Mutating a minibinder against molybdopterin-guanine dinucleotide biosynthesis protein B

The target was bacterial molybdopterin-guanine dinucleotide biosynthesis protein B.

Target sequence: MRPVISVVGKSKSGKTTLVCKLIRELKSRGYKVSTVKHDVHGFDIDKPGKDTWKHGEAGASTVVISSPTKMAMIQQLEQEKTLDEILEKIEDADIILTEGYKREDKPKIEVVKTDRSTKPVCNPSELVAIASNDKNFEFEKTPVYHWDDARGLAKLIEKEFLSNT

Starting binder sequence: SNIKVFYVQTTDPDGLTRVQPIAFDADSEGERARAREEFLALLRASFPDVPDAEKEELVDEVLGVIRNSAARYFWVTIVFH

Predicted complex (target, then binder):
Amino acid sequence: MRPVISVVGKSKSGKTTLVCKLIRELKSRGYKVSTVKHDVHGFDIDKPGKDTWKHGEAGASTVVISSPTKMAMIQQLEQEKTLDEILEKIEDADIILTEGYKREDKPKIEVVKTDRSTKPVCNPSELVAIASNDKNFEFEKTPVYHWDDARGLAKLIEKEFLSNT
Amino acid sequence: SNIKVFYVQTTDPDGLTRVQPIAFDADSEGERARAREEFLALLRASFPDVPDAEKEELVDEVLGVIRNSAARYFWVTIVFH
């Protein structure tokens, strides 16, 4: 079973930057990496608008847009997908990193910028590591890495989740 | 309001798969613009070597299909050759 690790932290704490660095490091170690990013612009899905645009005629459950250089496949769904359902659609990955999804039950790396966050938002039991602008940051017994130390974090991930090579 | 949610899946040439849900009110011009920029940001991250004009064209075509559909939820898979 492939590991799923969530990179979390407050807005503008550097989550995306860290995820990109981790992708590069894990790929350099020969792993296939996939990512899922959480959309934080939530809407009340319980109040769907009525769509009077009848093109495709919702009767077409799949629409393909294709040219010699590009393709999009657009598939209608009956309902919103959970994280686990999204993860099931990802078939060819050794590891999946999520950006966000702090409330999901996945192991977490939390990004902490000390001047903006004096306290991690995750419980210590959820944390694999903290990535911080201050390598001397301390929180319980959680390992702390400087957020530029993507090699160290990738090594930790490999050892904790990918070590049965 | 007319809330649409679509899950954009990209796989870059190195085999990295990204999935990003985007939710927006299709009746709001500001919300359509925001969704467009989030979609473009994902394509730029996934396909840095593809010209922006090609990415913009595909994004606009996909959003047109989504906006004009009666459905509310979509899975969108993007491929550049």

Every structure described here, like every gain, loss or lack of change in binding, was computed rather than measured.

Round 1. The starting binder, the first incumbent, received Ile3→Thr and Trp75→Phe. Ile3, in its first strand, lay against target Phe43. Trp75, in its third, paired backbones with target Gln75 and touched Leu77, Lys81, Ile86 and Lys89. The variant showed poorer predicted binding and was dropped. Thr3 had no stable contact, Phe75 kept all its partners except target Ile86, and the binder shifted, gaining contacts along its second helix while losing some along its second strand. The smaller side chains probably buried less hydrophobic surface, though neither could be blamed alone.

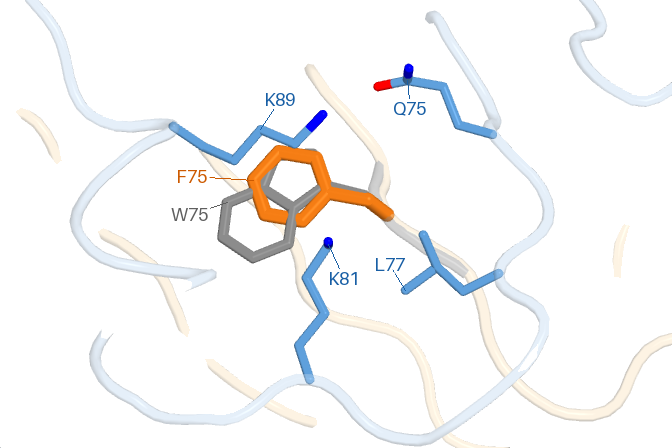
Trp75→Phe near target Gln75, Leu77, Lys81 and Lys89, with the old binder laid onto the new pose, the old side chain gray, the new one orange and target residues blue. Each close-up shows one of several predicted models, with close polar atoms joined by dashes; the discussion ignores those that don't recur across predictions.

Round 2. Ile3→Leu replaced the binder residue resting on target Phe43 with its isomer. The prediction was affinity-neutral, and the incumbent stayed. Leu3 found no lasting partner, and binder Glu31 also lost touch with target Phe43, suggesting that these contacts contributed little.

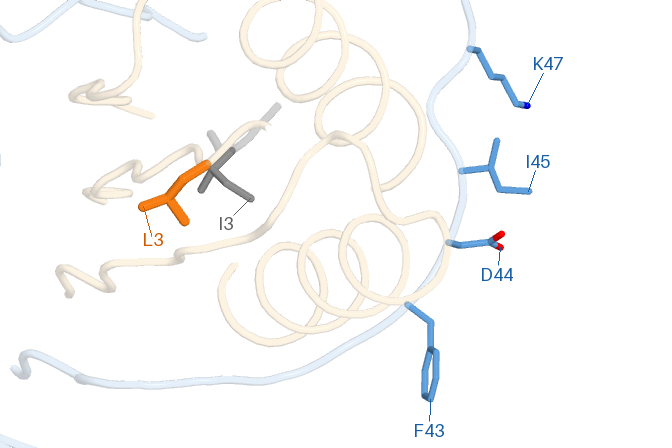
Ile3→Leu near target Phe43, Asp44, Ile45 and Lys47.

Round 3. Ile22→Phe came with Val79→Phe. Ile22, in the binder's second strand, only grazed target Asp39, while Val79, in the third, touched target Met71 and hydrogen-bonded to its backbone. The pair tended to leave modelled binding alone and was not kept. Phe22 made no regular contact, and Phe79 did what valine had done. The added rings apparently found nothing more to bury.

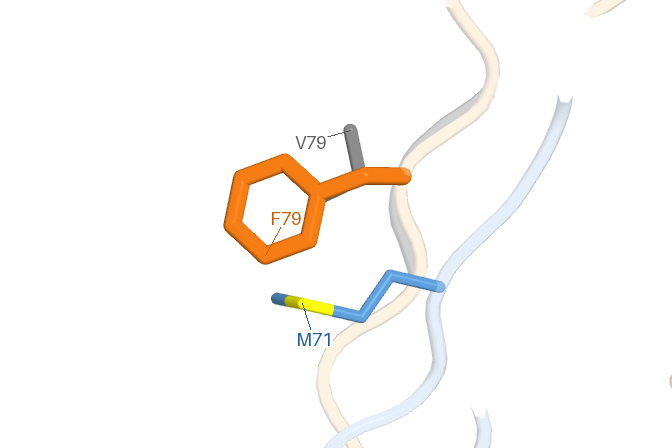
Val79→Phe beside target Met71.

Round 4. Ile78→Lys changed a third-strand binder residue that sat against target Ala72. The prediction placed it far below the incumbent, and it was discarded. No reliable bound arrangement emerged, so new contacts could not be read. A likely reason was the cost of taking a charged group out of water and setting it against a methyl group, which offers no compensation.

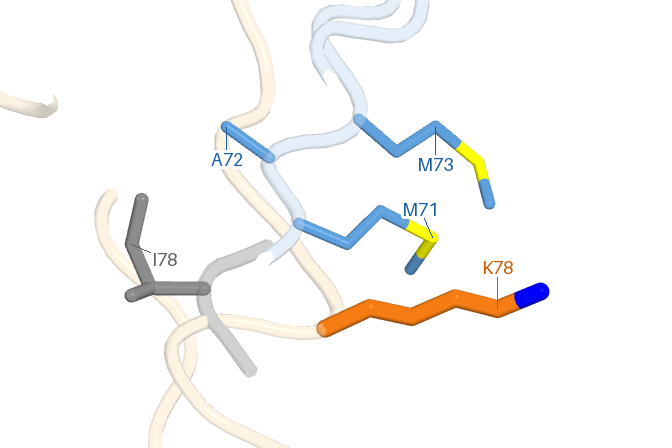
Ile78→Lys laid onto the earlier pose, near target Met71, Ala72 and Met73.

Round 5. Val79→Ala shortened the binder side chain that touched target Met71. It made computed binding essentially no different, and valine stayed. Ala79 kept the backbone hydrogen bond but lost the packing, while elsewhere binder Arg72 gained a salt bridge with target Asp51. With both alanine and phenylalanine tolerated, size seemed to matter little here.

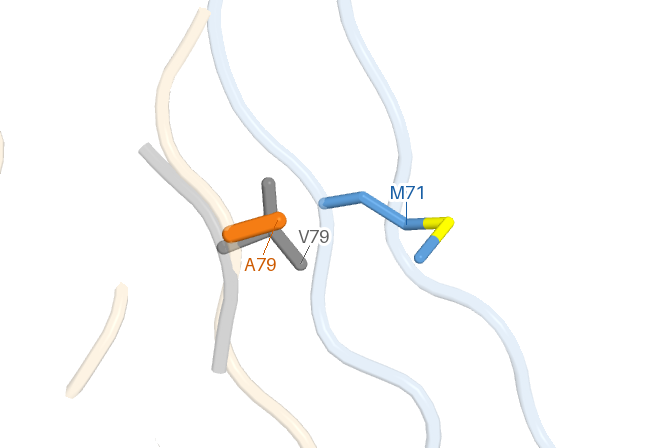
Val79→Ala beside target Met71.

Round 6. Val79→Pro altered the same binder position, where valine both touched target Met71 and paired with its backbone. The variant showed better predicted binding and became the incumbent. Proline, which has no amide hydrogen, lost the backbone bond and only brushed Met71. Binder His81 also lost its backbone bond to target Thr69. These contacts did not explain the gain, although the ring may have steadied the end of the strand.

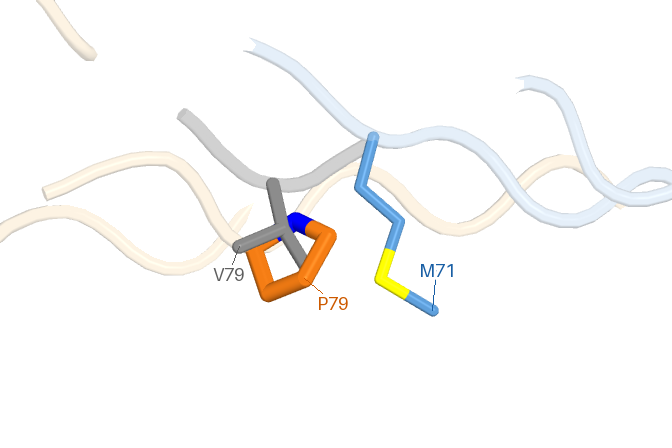
Val79→Pro beside target Met71.

Round 7. Leu16→Val, made on the Pro79 design, changed a second-strand binder residue that leaned on Ile23 in a target helix. It was computed to be affinity-neutral and was not adopted. Val16 touched target Lys27 instead, so one modest contact with the helix probably substituted for another.

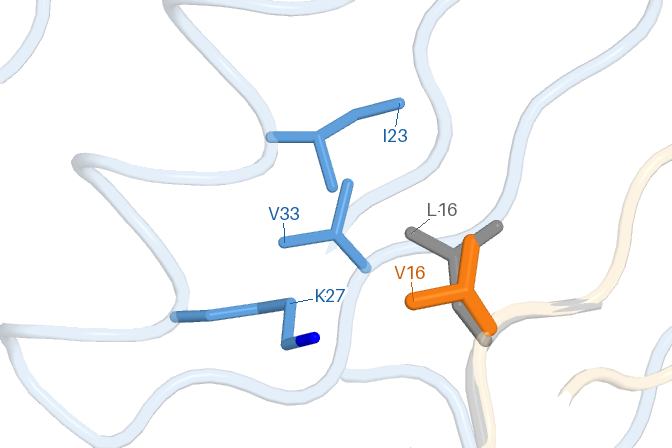
Leu16→Val near target Ile23, Lys27 and Val33.

Round 8. Thr77→Lys fell in the binder's third strand, where threonine paired backbones with target Met73 and rested against it. This mutation worsened predicted binding sharply, and the incumbent stood. The variant could not be placed on the target with confidence. Threonine is β-branched and favors strands, so a long, charged replacement may have both loosened the pairing and suited the nonpolar methionine poorly.

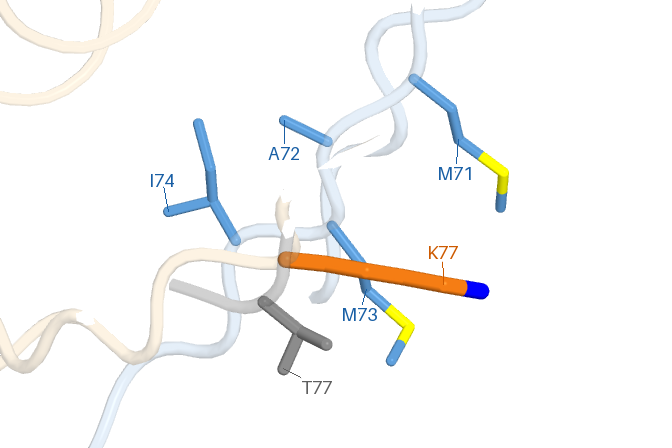
Thr77→Lys laid onto the earlier pose, near target Met71, Ala72, Met73 and Ile74.

Round 9. Gln20→Thr replaced a second-strand binder residue that lay along target Lys37. Its predicted binding fell far below the incumbent's, and glutamine was retained. The modelled complex was too uncertain to interpret. Threonine may have lacked the reach to lie along the lysine, but that contact hardly explained so large a drop.

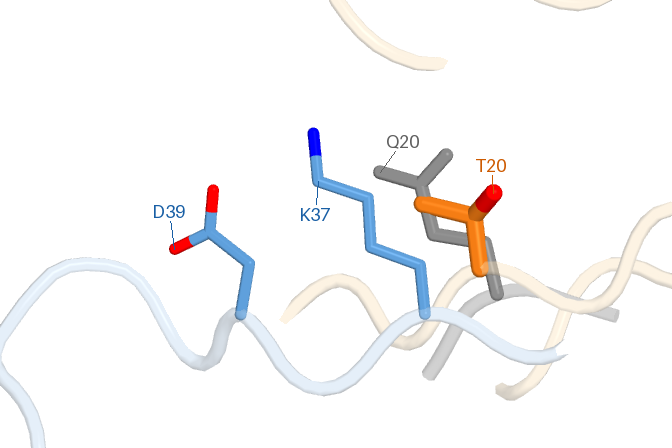
Gln20→Thr near target Lys37 and Asp39.

Round 10. Tyr7→Trp was combined with Thr77→Arg. Tyr7, in the binder's first strand, touched target Leu77, Lys81 and Ile86 and hydrogen-bonded to the Lys81 backbone, while binder Thr77 paired with target Met73. Together the mutations made predicted binding much weaker, and both were dropped. No dependable pose remained. Arginine plausibly repeated the trouble lysine had caused at position 77, leaving the effect of tryptophan unknown.

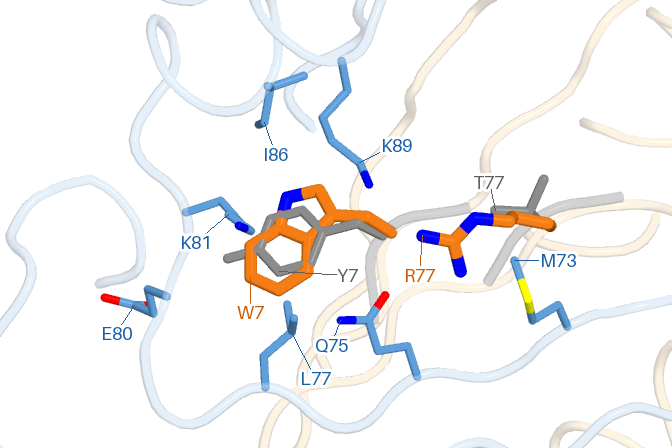
Tyr7→Trp and Thr77→Arg laid onto the earlier pose, near target Met73, Gln75, Leu77, Lys81 and Ile86.

Round 11. Ala23→Ser added a hydroxyl to a second-strand binder residue that touched target Phe43. The variant showed better modelled binding and took over as incumbent. In place of that contact, Ser23 hydrogen-bonded to target Asp39 through both backbone and side chain. A small hydrogen-bond donor probably suited this loop's carboxylate better than a methyl group did.

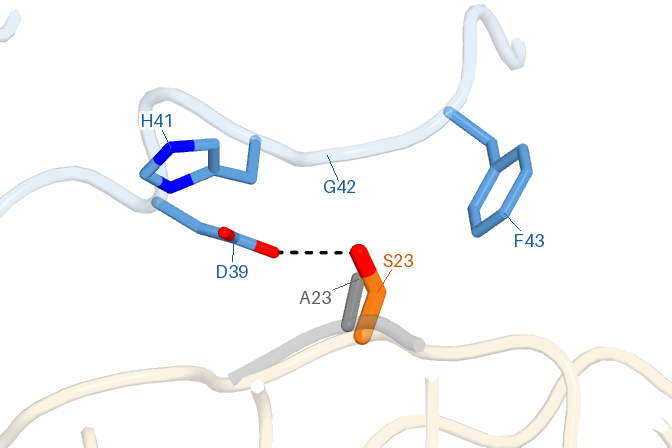
Ala23→Ser near target Asp39, His41, Gly42 and Phe43.

Round 12. Ile22→Asn and Tyr73→Gly were made together. Binder Ile22 scarcely reached target Asp39, whereas Tyr73, in the third strand, paired backbones with target Leu77 and spread across Leu77, Glu78, Gln79 and Glu80. The pair was predicted to be strongly affinity-reducing and was rejected. The variant's position on the target was left unresolved. Losing a broad aromatic contact and putting flexible glycine in a strand seemed the likelier cause, but neither mutation was tested alone.

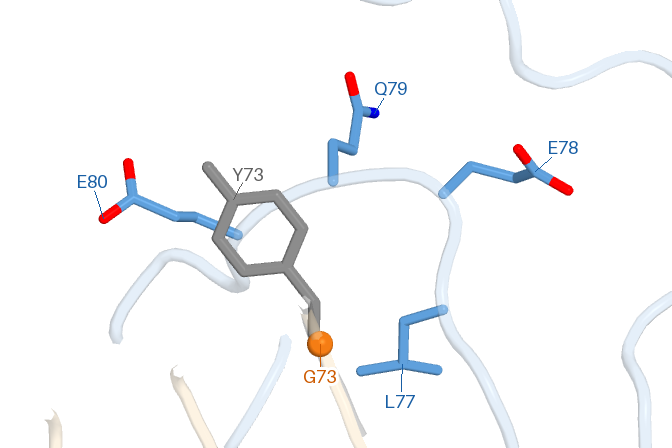
Tyr73→Gly laid onto the earlier pose, near target Leu77, Glu78, Gln79 and Glu80.

Round 13. Leu16→Met came with Asp49→Gly. Binder Leu16 touched target Ile23, and Asp49, in a binder loop, had no consistent target partner. The pair improved predicted binding, and both joined Pro79 and Ser23 in the incumbent. Met16 kept target Ile23 and added Lys27, Ser34 and Thr35, while Gly49 remained without a partner. Elsewhere, binder Arg72 came to rest on target Trp53. The flexible methionine may have fitted better between the target's helix and strand, but a contribution from glycine could not be excluded.

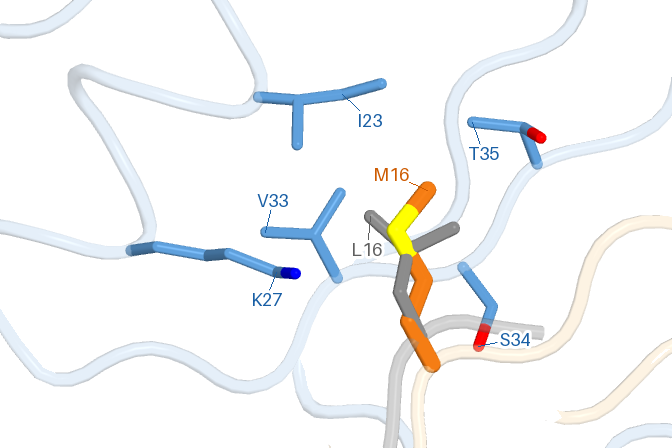
Leu16→Met near target Ile23, Lys27, Val33, Ser34 and Thr35.

Round 14. Tyr7→Arg and Val19→Arg changed two binder residues that shared target Ile86. Tyr7 also touched target Leu77, Glu80 and Lys81. Val19, in the second strand, paired backbones with target Thr35 and Lys37 and touched Val36 and Ile90. The computation placed the variant far below the incumbent, and it was set aside. It yielded no trustworthy complex, probably because two large cations had been directed at a mostly hydrophobic patch. Their separate effects were unknown.

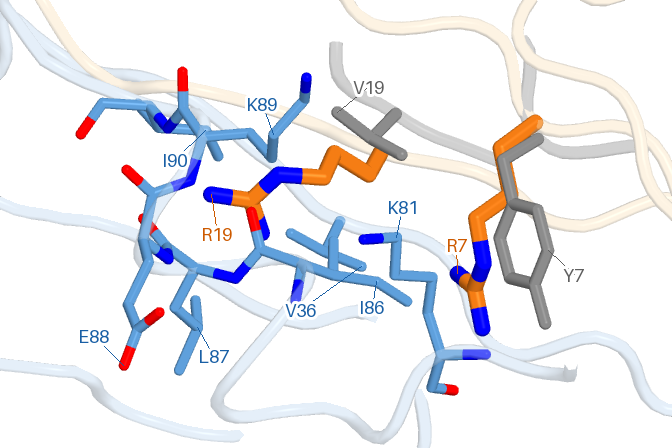
Tyr7→Arg and Val19→Arg laid onto the earlier pose, near target Val36, Lys81, Ile86, Lys89 and Ile90.

Round 15. Ile3→Leu was tried again, now that binder Ile3 touched both Phe43 and Ile45 of the target. It made no appreciable difference to predicted binding, so isoleucine stayed. Leu3 kept only Ile45, and binder Arg72 lost its contact with target Trp53. As in round 2, the contact between position 3 and target Phe43 appeared dispensable.

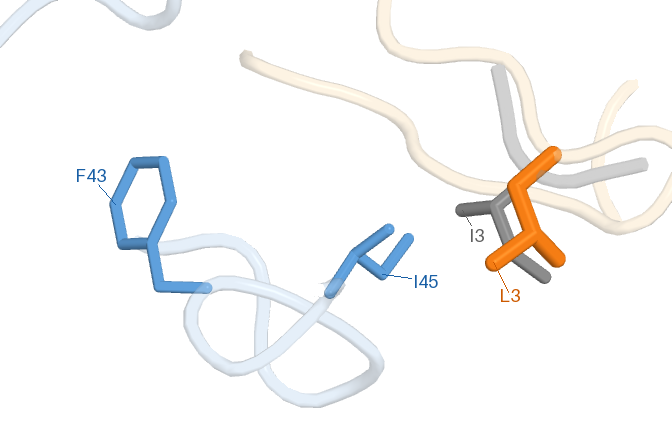
Ile3→Leu near target Phe43 and Ile45.

Round 16. Ser23→Trp and Phe24→Tyr altered neighbors in the binder's second strand. Ser23 hydrogen-bonded to target Asp39 and the His41 backbone, while Phe24 only skimmed target Phe43. The variant showed much poorer computed binding and was not kept. Trp23 retained the backbone bond and lay against target Asp39, Gly42 and Ile45, but the side-chain hydrogen bonds were gone, and Tyr24 had no stable partner. Binder Ile3 and Met16 lost contacts too. Bulk was probably a poor substitute for serine's polar bonds, though tyrosine may have shared the blame.

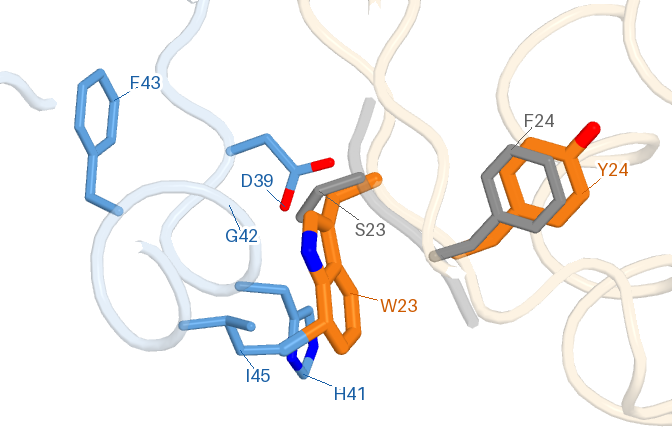
Ser23→Trp and Phe24→Tyr near target Asp39, His41, Gly42, Phe43 and Ile45.

Round 17. Ala71→Gly removed a methyl group from the loop before the binder's third strand, where alanine touched target Gln76. The prediction was strongly affinity-reducing, and the incumbent held. Gly71 hardly reached Gln76, and binder Glu54 lost a hydrogen bond to target Thr69. These changes were small for such a drop, so added loop flexibility may also have mattered.

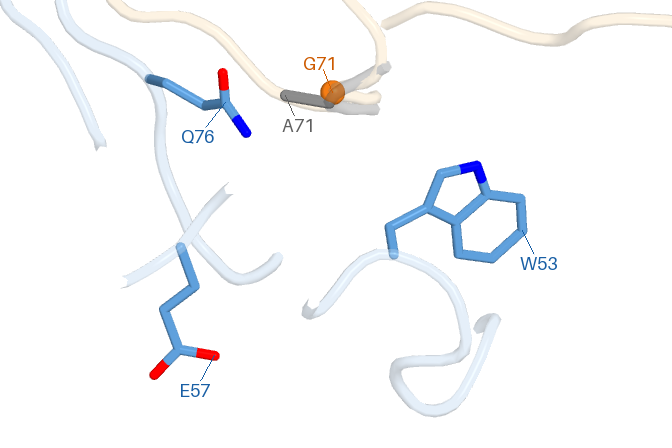
Ala71→Gly near target Trp53, Glu57 and Gln76.

The best design was the incumbent from round 13, carrying Leu16→Met, Ala23→Ser, Asp49→Gly and Val79→Pro. Its predicted binding was far better than the starting binder's, and its interface was modelled with confidence.

Final binder sequence: SNIKVFYVQTTDPDGMTRVQPISFDADSEGERARAREEFLALLRASFPGVPDAEKEELVDEVLGVIRNSAARYFWVTIPFH

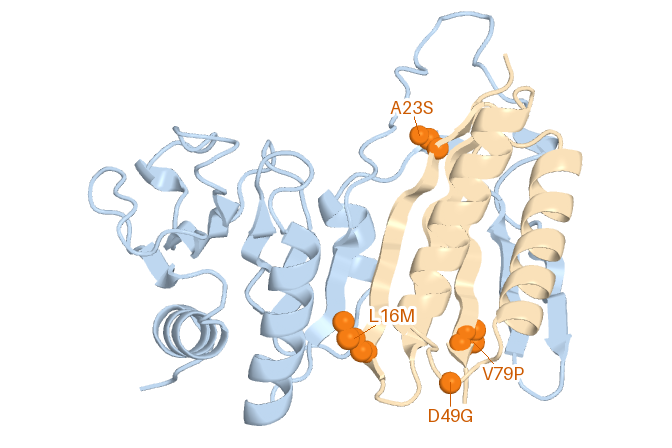
The final complex, with the target pale blue, the binder pale orange and the side chains that differ from the start as orange spheres.

Overall, the predictions favored a binder that paired its second strand with target Thr35 and Lys37 and its third with target Met73, Gln75 and Leu77. Around that pairing they favored hydrophobic cover: binder Tyr7, Val19 and Trp75 around target Ile86, an aromatic Tyr73 across target Leu77 to Glu80, and a nonpolar Ile78 against target Ala72. Of these, only Ile78 was tested alone. Single mutations also supported keeping the binder's β-branched Thr77, its long, polar Gln20 and the methyl group of Ala71.

The predicted gains came with a small hydrogen-bond donor at binder position 23 facing target Asp39, proline at the otherwise tolerant position 79, and methionine at 16 together with glycine at 49. Binder position 3 accepted isoleucine or leucine. The predictions disfavored long cations at binder positions 77 and 78, threonine at 20 and glycine at 71. On the weaker evidence of paired mutations, they also disfavored arginine at 7 and 19, glycine at 73, bulk at 23 and smaller side chains at 3 and 75.